# Fitting a minibinder to the sheet edge of Gar1

An exposed β-sheet edge poses a mixed chemical problem: its backbone needs hydrogen-bond partners, while the adjoining face sets greasy side chains beside polar ones that are costly to bury unpaired. The site here was such a surface on the H/ACA RNA-protein complex protein Gar1 from Methanosarcinaceae, and the binder had 91 residues.

Target sequence: MKRLGTVTHLHGQSCFVVKYDVIDSNASLYGMLNSQVIDKSVRPIGKVVTVFGSEKQPYFLVRIYRELKTAQIKNLVKEKVYIK

Starting binder: GEQIITITFTKEISEYDGEELFVIKNVKHKVLKDGKVVDEVFFFVVNKSLDDLMHGLKNTLRILHAQNGVDVDVDVELISPNELLVKITEL

The two are predicted to dock like this:
């Protein structure tokens, strides 16, 4: 389970913006595209669909699975999320 | 306000999985609010398909503007094999 980053906010009704805040920035960010995103309880939350930002501060867009309820989504804001 | 820009993308092979990537990088963008530059960023956008790149670019620009308190509508159109026409309209 690799840390993807911290959810900063919801974008629209269907995406999380995730700030990449892992200290070791040598990870292959492009390899995270299409990866399933999970919360700390290993619950699936969505899929990495975009890598964006600057080299000093990358971000991800995560498309949220339709199965997530509004309360689950709200509870993930400012929480750490992971891949695999 | 309204901005119309052209953004070039490239196709690259992912060193991670050997799959094709659609890449926008090293783009310097000026975020405008009421005709004034309120932020200036270098940004990149990377996806595994052209449709996802176009959608991702749209969402990225909306996010960069929203970070500066500016709501925008963004239209993205492919105008050549490697060029996107982007229209950003302040709401």
């Amino acid at each position: 389970m690799k840390r993807l980053g911290t959810v900063t906010h919801l974008h629209g009704q269907s995406c999380f913006v995730v700030k990449y805040d892992v200290i070791d920035s040598n990870a292959s960010l492009y390899g995270m595209l299409n990866s399933q995103v999970i919360d700390k309880s290993v619950r699936p939350i969505g899929k990495v669909v975009t890598v964006f930002g600057s080299e000093k501060q990358p971000y991800f867009l995560v498309r949220i699975y339709r199965e997530l309820k509004t309360a689950q989504i709200k509870n993930l804001v400012k929480e750490k999320v992971y891949i695999k | 306000g309204e901005q119309i820009i052209t953004i070039t993308f490239t196709k690259e092979i992912s060193e991670y999985d050997g799959e094709e990537l659609f890449v926008i990088k090293n783009v310097k963008h000026k975020v405008l609010k009421d005709g004034k530059v309120v932020d200036e960023v270098f940004f990149f956008v990377v996806n595994k398909s052209l449709d996802d790149l176009m959608h991702g670019l749209k969402n990225t620009l909306r996010i960069l503007h929203a970070q500066n308190g500016v709501d925008v509508d963004v239209d993205v159109e492919l105008i050549s094999p490697n060029e996107l026409l982007v229209k950003i309209t302040e709401l």

All structures and outcomes below were computed, and none was measured in an assay. Target residues are marked as Gar1's or the target's; all others belong to the binder.

In the starting model, the binder's third strand paired with the target's backbone, Phe44 with Gar1 Gly53 and Val46 with Gar1 Val51. Its first helix covered the sheet face, where Asn59, Thr60 and Ile63 together met Gar1 His11, Val17, Phe52 and Leu61. Each trial modified the current lead, meaning the best design so far.

## Trial 1: phenylalanine in place of Leu21

Phenylalanine at this second-strand position was predicted to weaken binding. Leu21 had rested against Gar1 Tyr30, but the variant could not be placed reliably on the target, so no contacts explained the loss. The starting design remained the current lead.

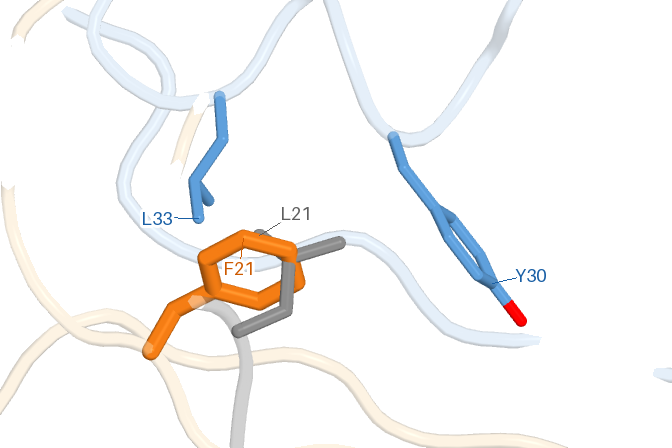
Phenylalanine in place of Leu21 near Gar1 Tyr30 and Leu33, with the old side chain gray, the new one orange and target residues blue. In every panel, a dashed line is a polar contact in that particular model; a bond that most other predictions lack is treated as absent in the text.

## Trial 2: threonine in place of Phe42, glutamate in place of His55, valine in place of Asn59

Thr42, Glu55 and Val59 together gave a large predicted gain and were carried forward. On the helix, His55 had lacked a steady partner, whereas glutamate hydrogen-bonded to Gar1 His11. Val59 kept asparagine's contacts with Gar1 His11 and Leu61 and added the target's Phe52, plausibly suiting that greasy patch better than an amide. Position 42 stayed peripheral.

Elsewhere, Asp52 gained a salt bridge to Gar1 Arg63 and Tyr16 a hydrogen bond to Gar1 Ser28, while Leu21 left Gar1 Tyr30. No single change could take the credit.

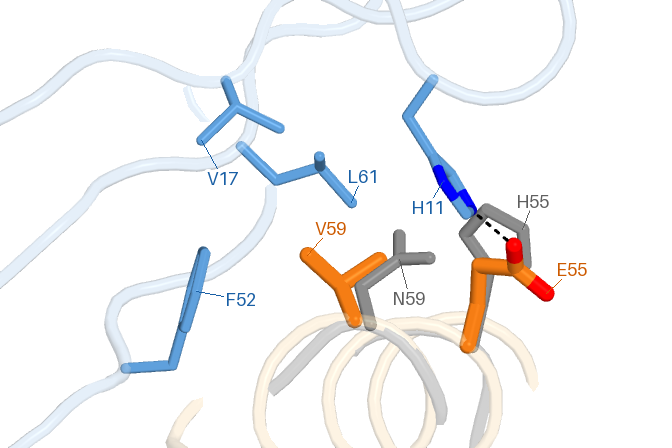
Valine in place of Asn59 and glutamate in place of His55 near Gar1 His11, Val17, Phe52 and Leu61, with the old binder overlaid on the new pose.

## Trial 3: asparagine in place of Val46

Asparagine here was predicted to be strongly deleterious. It preserved valine's backbone pairing with Gar1 Val51 and packing against Gar1 Tyr30, even adding a hydrogen bond to that tyrosine. The contacts did not explain the loss, though valine's hydrophobicity and preference for strands may have mattered.

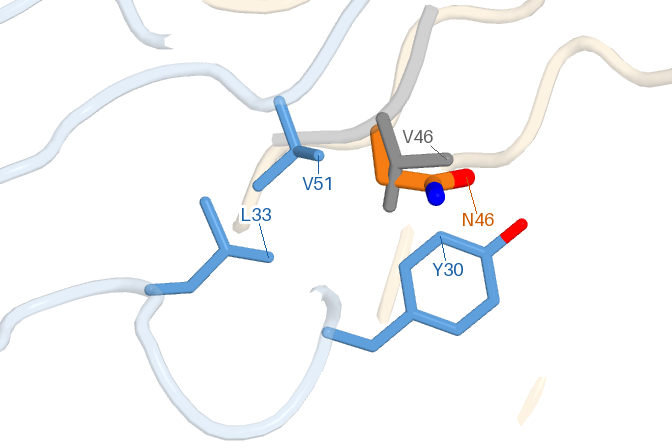
Asparagine in place of Val46, with Gar1 Tyr30, Leu33 and Val51.

## Trial 4: tyrosine in place of Gly56

The Tyr56 variant was expected to be a much weaker binder. The helix glycine had only grazed Gar1 Thr50; tyrosine pressed against the target's Val49, Thr50 and Leu61. Asp52 lost its salt bridge and Val45 its contact with Gar1 Phe52, suggesting that the ring disturbed the seating of the helix.

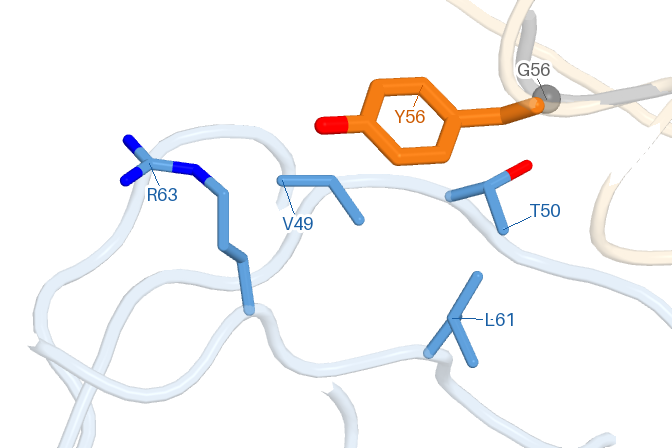
Tyrosine in place of Gly56 near Gar1 Val49, Thr50, Leu61 and Arg63, with the old binder overlaid on the new pose.

## Trial 5: glutamine in place of Thr42, tyrosine in place of Val46, serine in place of Lys48

Combining Gln42, Tyr46 and Ser48 produced a predicted loss. Both strand positions kept their contacts, but in the following loop, serine only brushed Gar1 Leu33, where lysine's long chain had packed. That shortening may have contributed, although it was not tested alone.

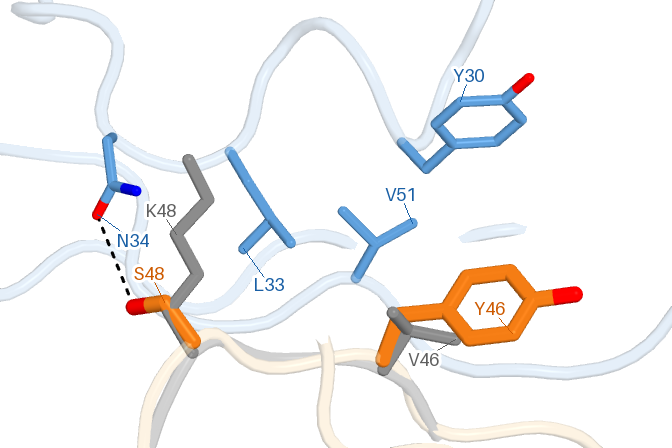
Tyrosine in place of Val46 and serine in place of Lys48, with Gar1 Tyr30, Leu33, Asn34 and Val51.

## Trial 6: lysine in place of Arg62

Lysine at this helix position was predicted to strengthen binding, and the variant became the current lead. Both residues were positively charged and merely skimmed Gar1 His11, leaving the gain unexplained.

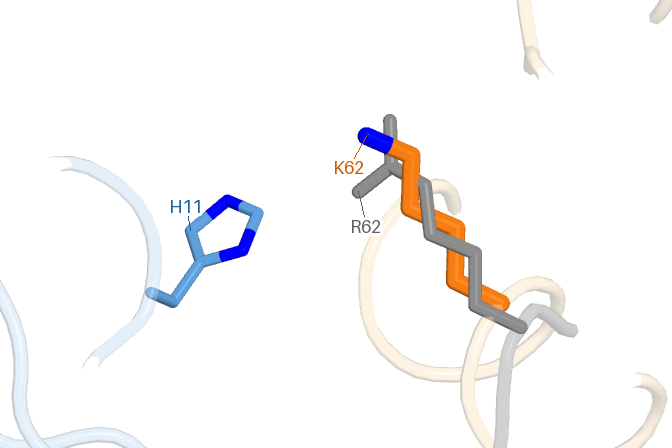
Lysine in place of Arg62, beside Gar1 His11.

## Trial 7: threonine in place of Ile4

Thr4 was predicted to be harmful. Neither residue at this first-strand position steadily touched the target, yet Tyr16 lost its contacts with Gar1 Ser28 and Tyr30 while other packing appeared. A more polar residue may have acted indirectly, through the binder's fold.

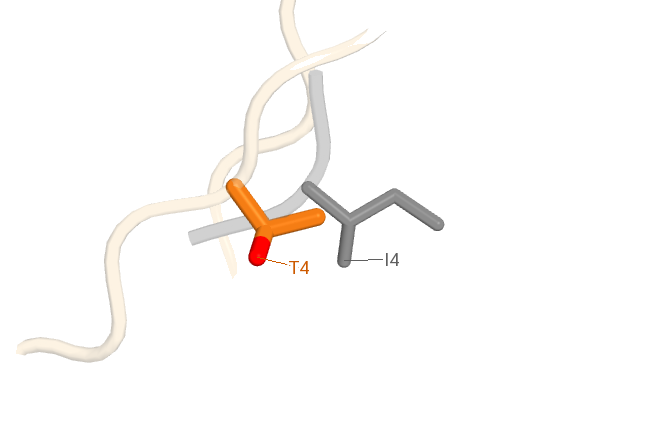
Threonine in place of Ile4, with no target residue close enough to draw.

## Trial 8: histidine in place of Gly56

His56 brought a large predicted loss. Unlike glycine, it lay against Gar1 Val49, Thr50 and Leu61 and hydrogen-bonded to that threonine. However, Glu55 lost its bond to Gar1 His11, and Val59 came off Gar1 Phe52. As with tyrosine, there was apparently too little room for a ring.

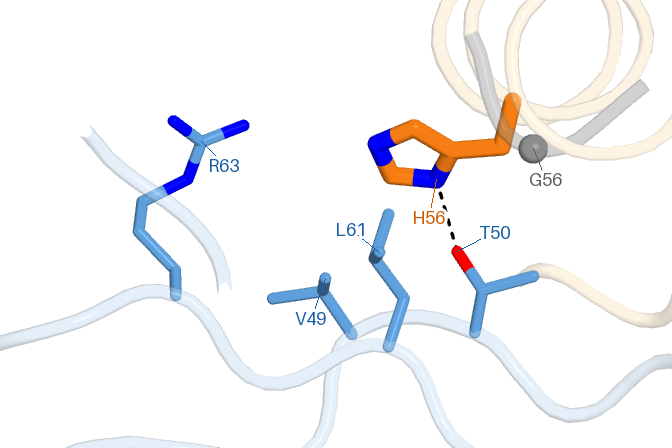
Histidine in place of Gly56, with Gar1 Val49, Thr50, Leu61 and Arg63.

## Trial 9: tryptophan in place of Glu55

Trp55 was predicted to weaken binding sharply. It traded the hydrogen bond to Gar1 His11 for packing against the target's Cys15 and Val49, and Tyr16 and Val45 lost contacts. Added hydrophobic surface seemed a poor substitute for a matched polar partner.

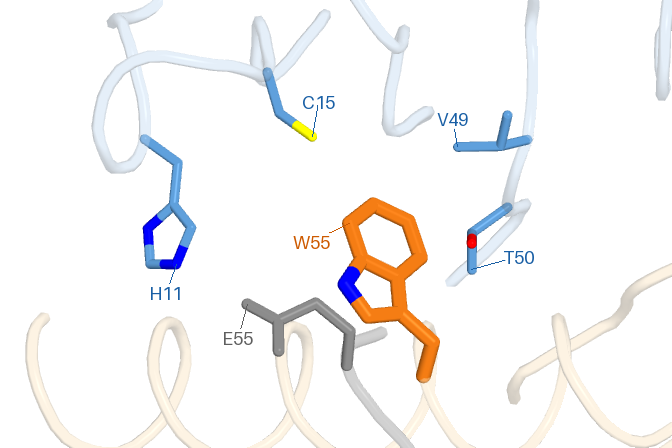
Tryptophan in place of Glu55, with Gar1 His11, Cys15, Val49 and Thr50.

## Trial 10: aspartate in place of Thr42, alanine in place of Val46, leucine in place of Lys62

With Asp42, Ala46 and Leu62, the design was expected to be a weaker binder. Positions 42 and 62 stayed marginal, and alanine retained the strand pairing and the contact with Gar1 Tyr30. Its smaller surface might have covered that ring less well, but the contacts singled out no cause.

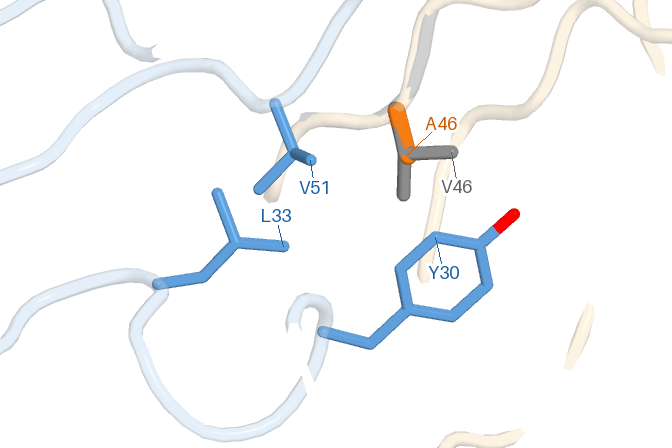
Alanine in place of Val46, with Gar1 Tyr30, Leu33 and Val51.

## Trial 11: asparagine in place of Glu55

On its own, Asn55 was predicted to be very harmful. The shorter, neutral side chain lost the bond to Gar1 His11 and found no steady replacement. Since this change added no bulk, it suggested that glutamate's reach, charge or both mattered.

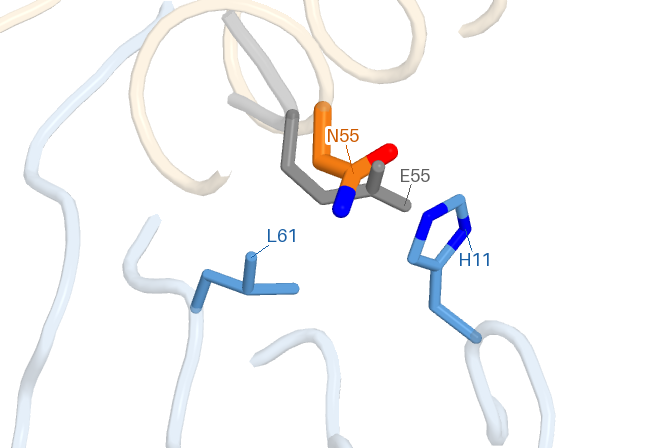
Asparagine in place of Glu55, with Gar1 His11 and Leu61.

## Trial 12: serine in place of Asn47

Serine at this third-strand position was predicted to be beneficial and joined the current lead. It gave up asparagine's hydrogen bond to Gar1 Thr50 but stayed packed against that residue. Asp52 gained a backbone hydrogen bond to the same threonine and contact with Gar1 Val49, while Val59 left Gar1 Leu61. Perhaps the smaller residue let the Asp52 end of the helix settle closer.

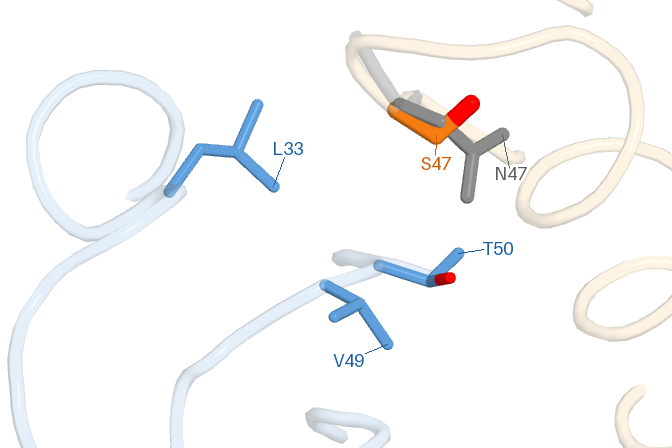
Serine in place of Asn47, with Gar1 Leu33, Val49 and Thr50.

## Trial 13: serine in place of Tyr16, phenylalanine in place of Val45, asparagine in place of Glu55

Ser16, Phe45 and Asn55 amounted to a large predicted loss. The loop tyrosine had engaged Gar1 Ser28, Tyr30 and Gly31, and serine held none of them. Phe45 still met Gar1 Phe52, while Asn55 again lacked a partner. Because Asn55 alone had fared so poorly, the cost of the other changes remained uncertain.

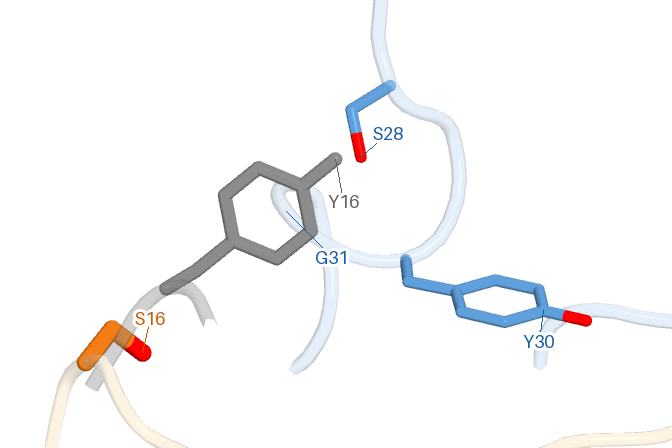
Serine in place of Tyr16, with Gar1 Ser28, Tyr30 and Gly31.

## Trial 14: methionine in place of Thr60

Met60 was predicted to be neutral and was not kept. It maintained threonine's contact with Gar1 Phe52 and extended to Gar1 Gly53. This helix position apparently accommodated a longer, flexible chain without rewarding it.

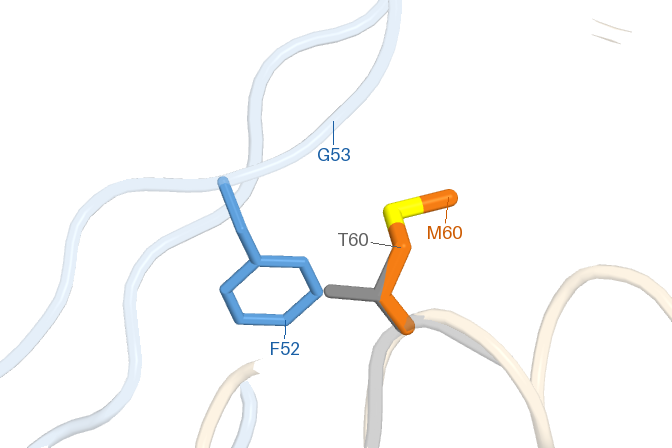
Methionine in place of Thr60, with Gar1 Phe52 and Gly53.

## Trial 15: methionine in place of Asp52, isoleucine in place of Glu55, phenylalanine in place of Ile63

A helix carrying Met52, Ile55 and Phe63 was predicted to weaken binding greatly. Removing both carboxylates eliminated the salt bridge to Gar1 Arg63 and the hydrogen bond to Gar1 His11. Phe63 retained contact with the target's His9 and Tyr59 but not its Phe52. Any of these losses could have contributed.

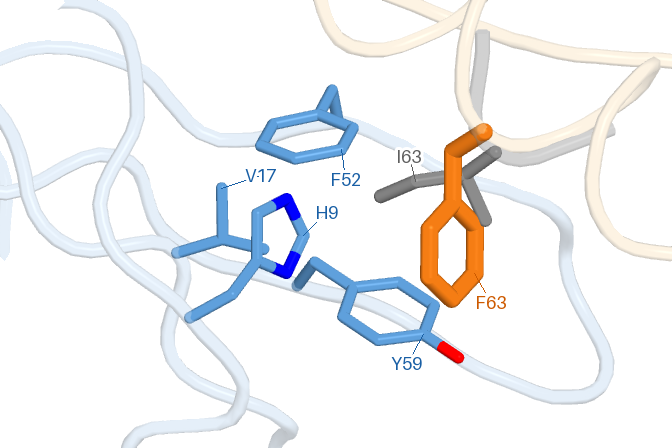
Phenylalanine in place of Ile63, with Gar1 His9, Val17, Phe52 and Tyr59.

## Trial 16: tryptophan in place of Asp52, threonine in place of Val59, tyrosine in place of Ile63

Trp52, Thr59 and Tyr63 were jointly predicted to be deleterious. Tryptophan exchanged the salt bridge for broader packing, threonine added a hydrogen bond to Gar1 His11, and tyrosine lost isoleucine's contact with Gar1 Phe52. The new interactions apparently did not repay those surrendered, though individual effects could not be separated.

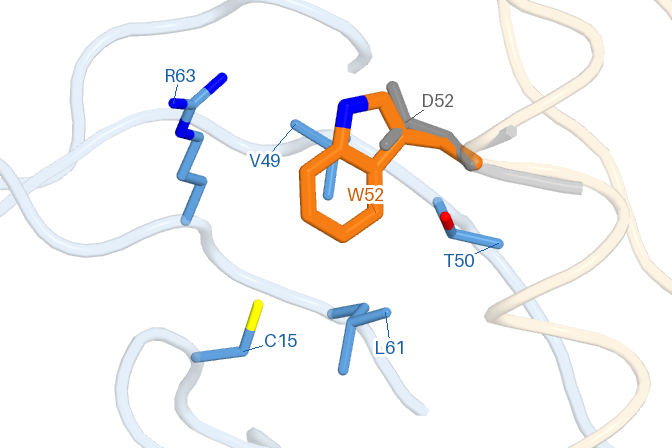
Tryptophan in place of Asp52, with Gar1 Cys15, Val49, Thr50, Leu61 and Arg63.

## Trial 17: phenylalanine in place of Val59

The Phe59 design was expected to be a far weaker binder. Valine had touched Gar1 His11 and Phe52; the ring instead met Gar1 His11 and Leu61, and Glu55 lost its bond to that histidine. Both side chains were hydrophobic, so size or shape was the likelier problem.

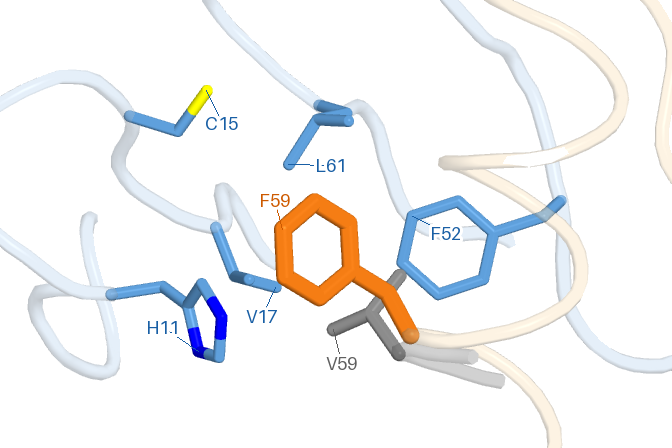
Phenylalanine in place of Val59, with Gar1 His11, Cys15, Val17, Phe52 and Leu61.

## Trial 18: lysine in place of Glu15

Lys15 was predicted to be harmless, and the current lead stood. Neither residue at this loop position had a steady target contact, which probably explained why reversing the charge mattered so little.

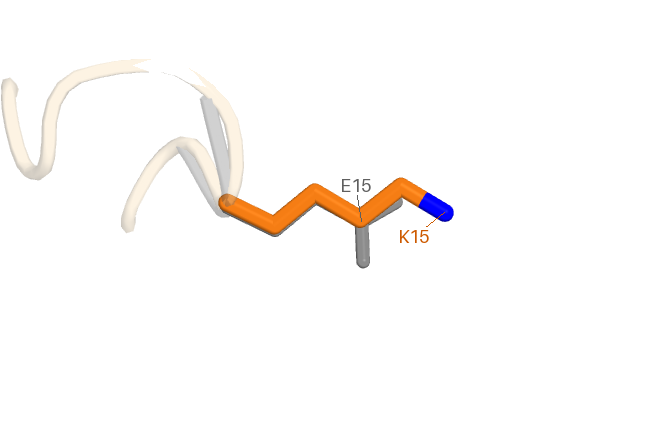
Lysine in place of Glu15, with no target residue close enough to draw.

## The resulting design and what Gar1 wants

The best design came from trial 12 and was expected to be a far stronger binder than the start. It carried five changes: Thr42, Ser47, Glu55, Val59 and Lys62.

Final binder: GEQIITITFTKEISEYDGEELFVIKNVKHKVLKDGKVVDEVTFFVVSKSLDDLMEGLKVTLKILHAQNGVDVDVDVELISPNELLVKITEL

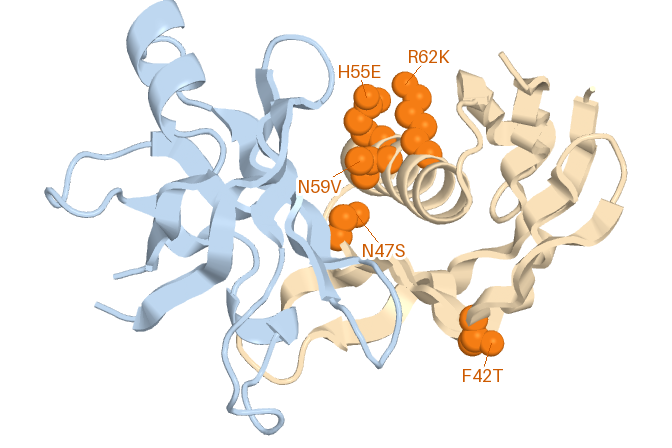
The final complex, with Gar1 pale blue, the binder pale orange and side chains differing from the start as orange spheres.

The predictions favored a paired strand beside a closely seated helix. On the strand, hydrophobic Phe44 and Val46 combined packing with backbone bonds to Gar1 Gly53 and Val51, and position 47 did better with a small serine. From the loops, Tyr16's ring and hydroxyl engaged the region around Gar1 Ser28, while Lys48's long chain covered Gar1 Leu33.

On the helix, the clearest polar preference was glutamate at 55, reaching Gar1 His11. Aspartate at 52 complemented Gar1 Arg63, although it was only replaced alongside other changes. Compact, branched Val59 and Ile63 joined Val45 and the more tolerant position 60 around Gar1 Phe52.

The predictions argued against rings in place of Gly56 or Val59, asparagine at 46, threonine at 4, giving up Glu55 and, less certainly, aromatics at 63. Extra contacts from bulky residues repeatedly came with predicted losses when existing polar pairings were broken.